# Editing an antibody against a Spirochaetota nucleotidyl transferase domain

Our target is a polymerase nucleotidyl transferase domain-containing protein from Spirochaetota. The site we are looking at joins an acidic loop to the end of a helix and the loop and strand that follow it.

Here is the target: MDPAVSYFSTLLRKKLSSNLKEVMLFGSRAREDHHEGSDYDFLIILDRKNKDIIKLIREIEIDFLNKYDTVSASIIYDESEWEKRKTFPIGINILREGKKI

And here is our starting binder, an antibody Fv: VH: EVQLVQSGAEVKKPGASVKVSCKASGYTFRSFNIHWVRQAPGQGLEWMGRIVPFNDLINYAQKFQGRVTMTRDTSISTAYMELSRLRSDDTAVYYCARRLFEYWGQGTLVTVSS VL: QSVLTQPPSVSEAPRQRVTISCSGSSSNIGSNNVHWYQQLPGKAPKLLIYYNNERAAGVSDRFSGSKSGTSASLAISGLQSEDEADYYCAAWDNSLNAWVFGGGTKLTVL

Every structure and binding outcome here is computed, not measured. Binder residues carry H: for heavy or L: for light and are numbered sequentially along each chain; target residues have no prefix.

At the start, H:Asn33, H:His35, H:Arg50 and H:Leu100 gather around Asp69, just beyond the helix. CDR-H3 also reaches Glu36 in the acidic loop, while the light chain meets Asn66, Lys67 and Tyr68. A script chooses the edits, and each variant is built on and compared with the best design so far, which we call the reference.

## H:T28V/H:L100I

Binding with H:T28V/H:L100I is predicted to worsen sharply. In the reference, H:Thr28 only grazes His35, while H:Leu100 rests against Asp69 and hydrogen-bonds to it through its backbone. Isoleucine branches closer to the backbone and might disturb that arrangement, but the variant has no reliable pose to check. We keep the starting design.

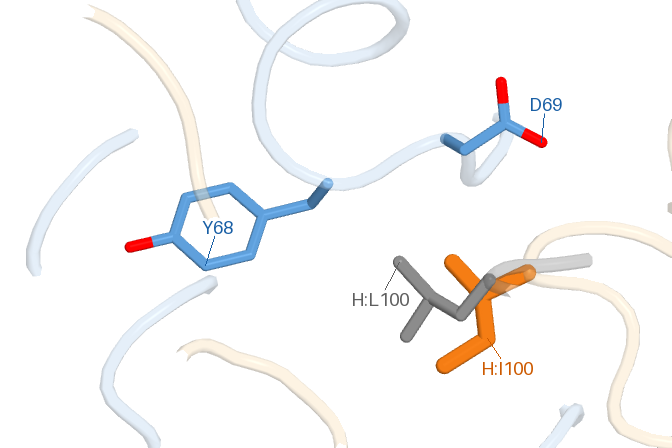
Here is H:L100I, with the old side chain gray, the new one orange, and target residues Tyr68 and Asp69 blue. Throughout, dashed lines are the polar contacts of just the one model drawn; only those that persist from model to model count as bonds in the text.

## H:P53L/H:R99H/L:N33K

Predicted affinity for the H:P53L/H:R99H/L:N33K variant goes far down. Beforehand, H:Pro53 lies against Val71, H:Arg99 hydrogen-bonds to Thr70 and the Glu36 backbone, and L:Asn33 bonds to the Lys67 backbone. Histidine may lack arginine's reach, and lysine may be repelled by Lys67, though this complex cannot be placed with confidence. The reference stands.

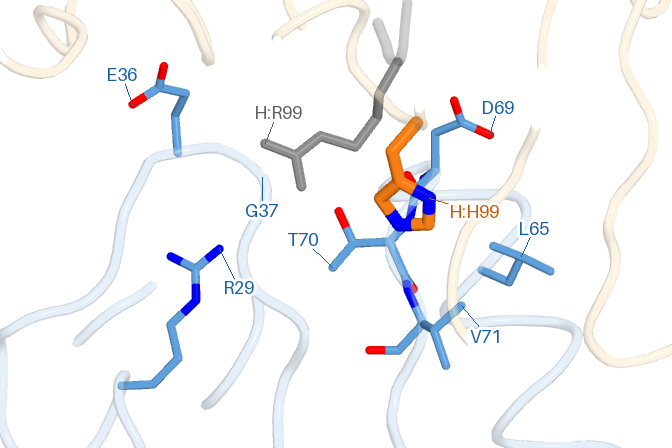
We see H:R99H among Arg29, Glu36, Asp69 and Thr70.

## H:F29S/H:E102R/L:N33F

H:F29S/H:E102R/L:N33F is expected to bind more tightly than the reference. H:Glu102 puts a negative charge close to Glu36, and arginine turns that repulsion into a salt bridge. H:Ser29 hydrogen-bonds to Asp39, where phenylalanine has no lasting contact. L:Phe33 trades the bond to the Lys67 backbone for packing against Lys67 and Tyr68.

The pose also shifts: H:Arg99 gains a salt bridge to Asp39, and H:Asn33 loses its bonds to Asp69. The charge reversal is an appealing explanation, but we cannot separate it from the rest. All three edits carry forward.

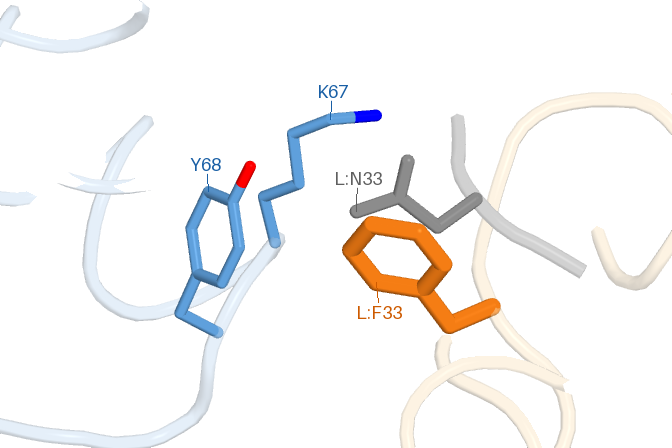
This is L:N33F beside Lys67 and Tyr68.

## H:R102Y/L:Y51M/L:W92Y

The prediction flags H:R102Y/L:Y51M/L:W92Y for a possible large loss of affinity. H:Tyr102 gives up the Glu36 salt bridge and finds no steady partner. L:Met51 still touches Tyr68 but loses the bond to its backbone, while L:Tyr92 adds a hydrogen bond to Asn66. A weaker hold on the acidic loop may outweigh that addition. We keep the reference.

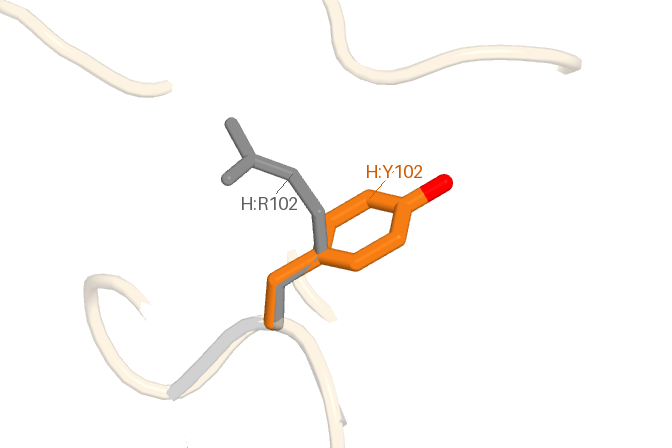
For H:R102Y, the old binder is laid onto the new pose, with no target residue close enough to draw.

## H:V52M/H:N55K/L:W92H

The H:V52M/H:N55K/L:W92H variant is modelled as binding the target worse. H:Met52 keeps the contact with Leu65, and L:His92 the one with Asn66. Replacing a scarcely engaged asparagine, H:Lys55 forms a salt bridge with Glu61 but also approaches Arg58, so repulsion may offset the attraction. None of these edits stays.

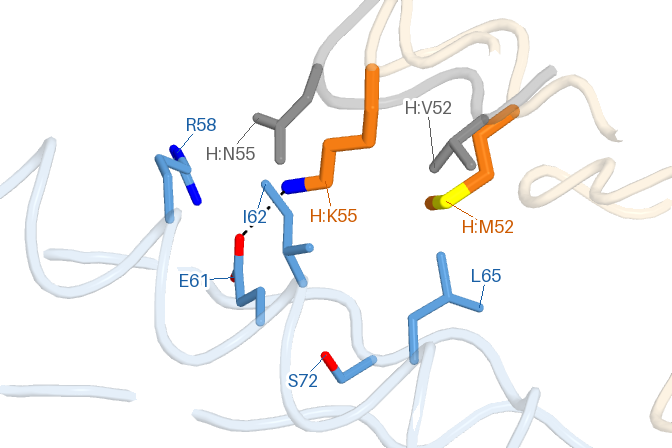
H:N55K/H:V52M appears with Arg58, Glu61, Ile62 and Leu65.

## H:R99Y/L:Y51I

With H:R99Y/L:Y51I, predicted binding improves. H:Tyr99 surrenders arginine's Asp39 salt bridge and its bond to the Gly37 backbone, and lies against His35 and Gly37. Glycine has no side chain, so a flat ring may fit well there. L:Ile51 keeps the Tyr68 packing without the hydrogen bond.

Elsewhere, H:Arg30 takes over the pairing with Asp39, and H:Tyr103 bonds to Glu36, which may compensate. This becomes our reference.

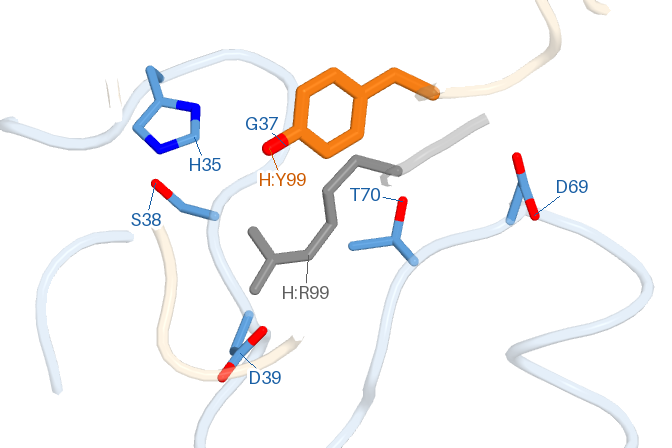
Here is H:R99Y with His35, Gly37 and Asp39.

## H:R50L/H:L100T

Binding with H:R50L/H:L100T is computed to worsen greatly, and no dependable pose emerges. H:Arg50 normally lies along Leu65 and hydrogen-bonds to Asn66, a bond leucine's side chain cannot make. H:Thr100 branches near the backbone, like the earlier isoleucine, and may unsettle the Asp69 contact. Either could be responsible, and we keep neither.

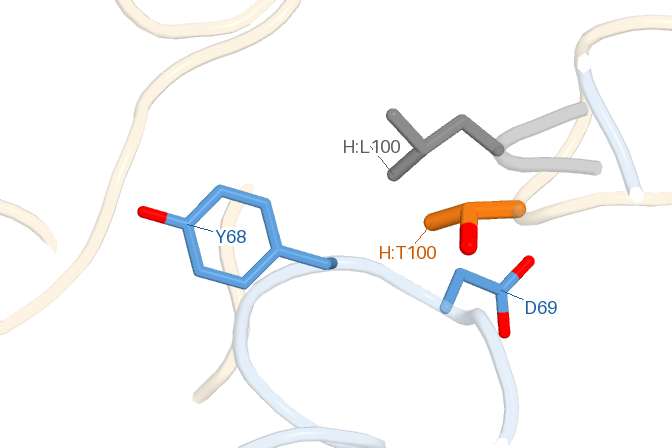
H:L100T is laid onto the reference pose beside Tyr68 and Asp69.

## H:N55Y/L:S31R/L:W99Y

Predicted affinity for the H:N55Y/L:S31R/L:W99Y variant stays about the same. Where asparagine only brushes the surface, H:Tyr55 covers Ile62, Leu65 and Val71 and hydrogen-bonds to Ser72. L:Tyr99 turns a faint contact into a bond to the Asn66 backbone, and L:Arg31 preserves its backbone bond to Lys67. H:Leu57 loses Ile62, perhaps cancelling some of the gain. The reference is unchanged.

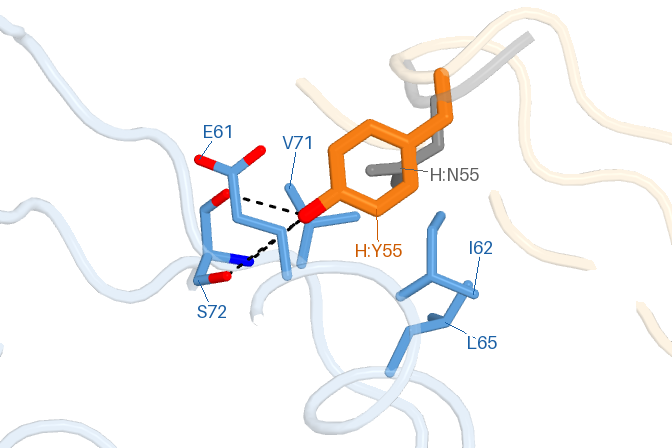
We see H:N55Y with Ile62, Leu65, Val71 and Ser72.

## H:S31P/H:N33E/H:R50E

H:S31P/H:N33E/H:R50E is expected to bind far more loosely than the reference. Its pose is uncertain, so we reason from the old contacts. Proline cannot donate H:Ser31's hydrogen bond to Asp39, and H:Arg50 is no longer there to meet Leu65 and Asn66. The glutamates would also bring negative charge near Asp69. We leave these edits behind.

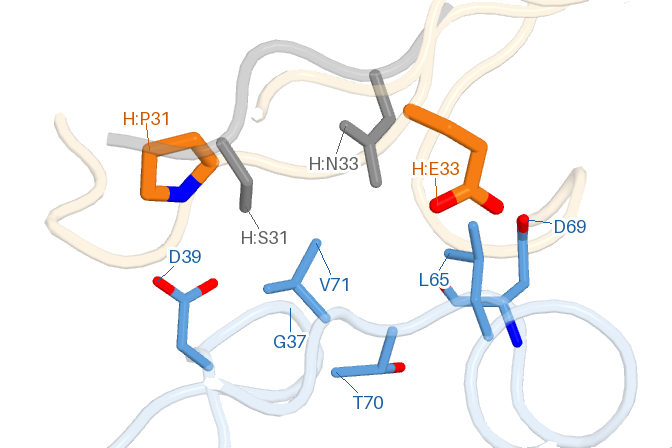
H:S31P/H:N33E is laid onto the reference pose near Asp39, Asp69 and Val71.

## H:S31Y/H:Y99Q

For H:S31Y/H:Y99Q, the prediction points to a possible steep drop in affinity. H:Tyr31 touches Asp39, Val71 and Ala73 but lacks serine's hydrogen bond to Asp39. H:Gln99 makes a backbone bond to Asp69 while abandoning His35 and Gly37, and H:Leu57 loses Ile62. Both edits plausibly spoil the fit to the acidic loop. The reference stays.

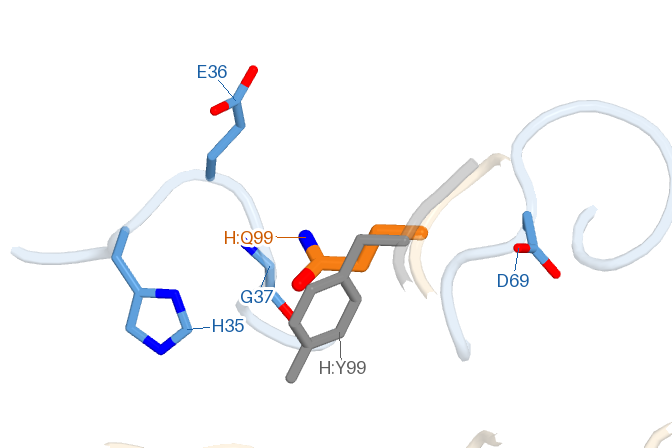
This is H:Y99Q with His35, Glu36, Gly37 and Asp69.

## H:Y27K/L:S31T

The H:Y27K/L:S31T variant is predicted to bind about as well as the reference, which we retain. H:Lys27 rests on His35 as tyrosine does, and L:Thr31 keeps the backbone bond to Lys67. Notice that the salt bridge from H:Arg102 to Glu36 disappears without an evident penalty, so we should not call it indispensable.

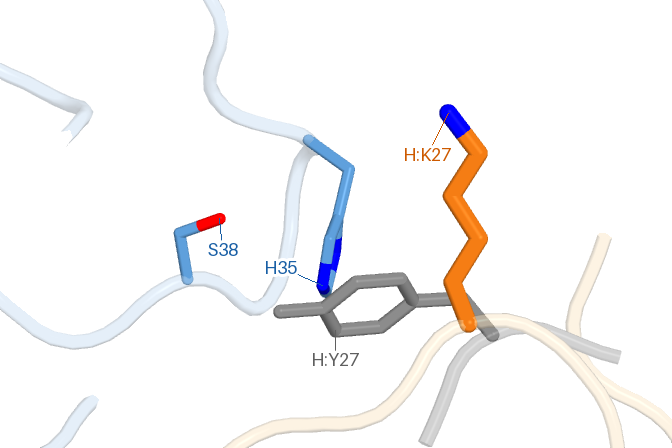
Here is H:Y27K beside His35 and Ser38.

## H:N55Y/L:N97S/L:W99Y

With H:N55Y/L:N97S/L:W99Y, modelled binding holds steady. H:Tyr55 again covers the hydrophobic patch and bonds to Ser72, L:Tyr99 again reaches the Asn66 backbone, and H:Leu57 again loses Ile62. L:Ser97 gives up only a glancing contact with Asn66. Added contacts do not guarantee a better prediction, and the reference remains.

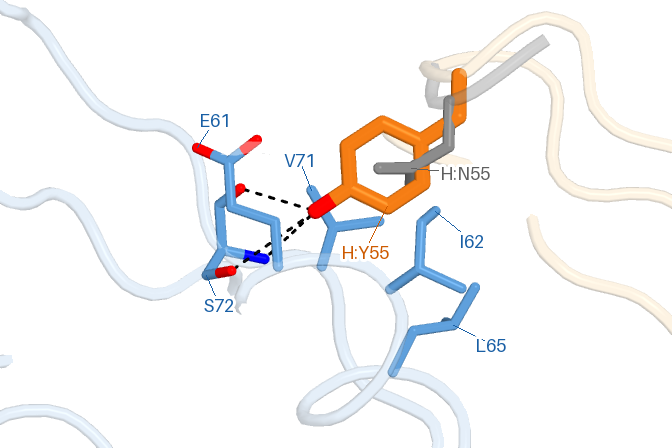
H:N55Y is shown among Glu61, Ile62, Leu65, Val71 and Ser72.

## H:S31Y/H:N33E/L:F33H

Binding with H:S31Y/H:N33E/L:F33H is predicted to worsen severely, leaving no trustworthy pose. The edits replace the serine bonded to Asp39, put an acid near Asp69, and make the ring facing Lys67 and Tyr68 more polar. Each heavy-chain edit has appeared in another large loss, which raises suspicion without isolating either. We set this variant aside.

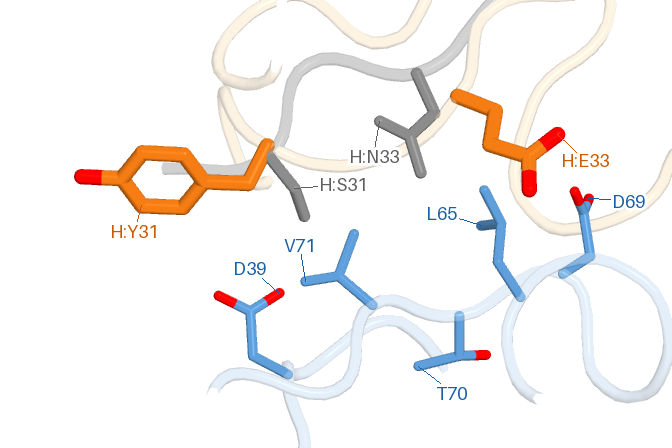
H:S31Y/H:N33E is overlaid on the reference pose with Asp39, Leu65, Asp69 and Val71.

## H:N33L/H:N55Y/H:Y103F

Predicted affinity for the H:N33L/H:N55Y/H:Y103F variant goes up. Both asparagines only skim Leu65 and Val71. Now H:Leu33 sits against Asp69, and H:Tyr55 spans Glu61, Ile62, Leu65 and Val71 while bonding to Ser72. H:Phe103, lacking the hydroxyl, loses the bond to Glu36.

Earlier variants with H:N55Y only break even, so the gain probably depends on its company, perhaps the added packing from H:Leu33. We carry all three edits forward.

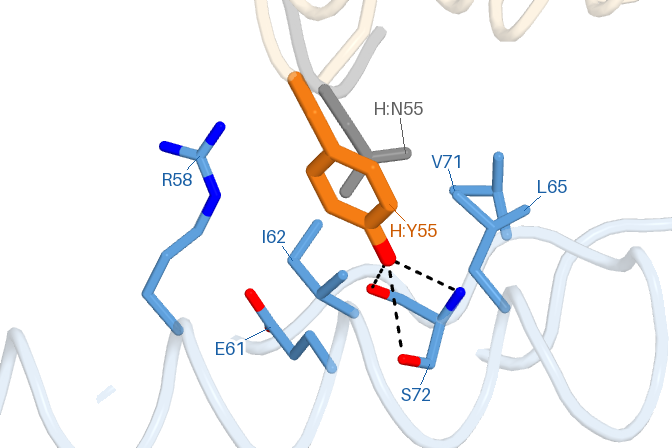
We see H:N55Y with Arg58, Glu61, Ile62, Leu65, Val71 and Ser72.

## L:S31Y/L:N32Q/L:F33V

L:S31Y/L:N32Q/L:F33V is expected to bind on a par with the reference. L:Tyr31 keeps the backbone bond to Lys67 and adds hydrogen bonds to Tyr7 and Asp63. However, L:Gln32 loses asparagine's bond to Lys67, and the smaller L:Val33 no longer reaches Tyr68. Gains and losses appear to balance, and the reference stands.

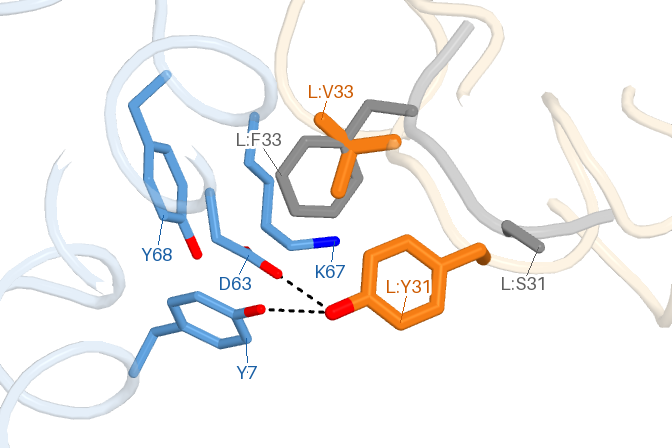
L:S31Y/L:F33V appears with Tyr7, Asp63, Lys67 and Tyr68.

## What this target wants from a binder

Our best design carries H:F29S/H:N33L/H:N55Y/H:R99Y/H:E102R/H:Y103F and L:N33F/L:Y51I. Its interface is confidently modelled, and it is predicted to bind far better than the start.

Here is its sequence: VH: EVQLVQSGAEVKKPGASVKVSCKASGYTSRSFLIHWVRQAPGQGLEWMGRIVPFYDLINYAQKFQGRVTMTRDTSISTAYMELSRLRSDDTAVYYCARYLFRFWGQGTLVTVSS VL: QSVLTQPPSVSEAPRQRVTISCSGSSSNIGSNFVHWYQQLPGKAPKLLIYINNERAAGVSDRFSGSKSGTSASLAISGLQSEDEADYYCAAWDNSLNAWVFGGGTKLTVL

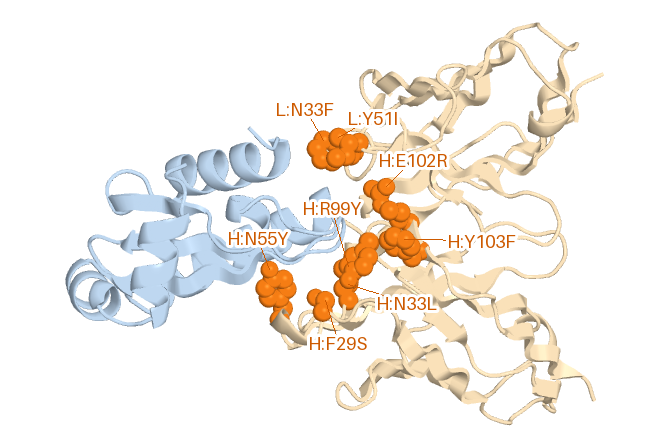
The whole final complex shows the target in pale blue, the binder in pale orange, and side chains that differ from the start as orange spheres.

Because the edits always come in groups, our lessons are inferences. Around the acidic loop, the predictions favor positive charges and a small hydrogen-bond donor: H:Arg102 at Glu36, H:Arg30 near Asp39 and Asp41, and H:Ser31 at Asp39. They also favor an aromatic ring, H:Tyr99, over Gly37.

At Asp69, they favor hydrogen bonds from H:His35 and the H:Leu100 backbone, with leucine packing from H:Leu33 and H:Leu100. Along the helix and strand, H:Arg50 bonds to Asn66, while H:Val52, H:Phe54 and H:Tyr55 cover the hydrophobic surface around Leu65 and Val71. The light chain supplies nonpolar side chains, L:Phe33 and L:Ile51, against Tyr68. L:Ser31 tolerates several replacements, probably because it holds Lys67 through its backbone.

Finally, the predictions lean against acids facing Asp69 or Glu36, lysine beside Arg58, replacing H:Arg50, and proline or a bulky ring in place of H:Ser31. They also disfavor variants with histidine or glutamine where H:Tyr99 sits, or with a side chain branched near the backbone in place of H:Leu100.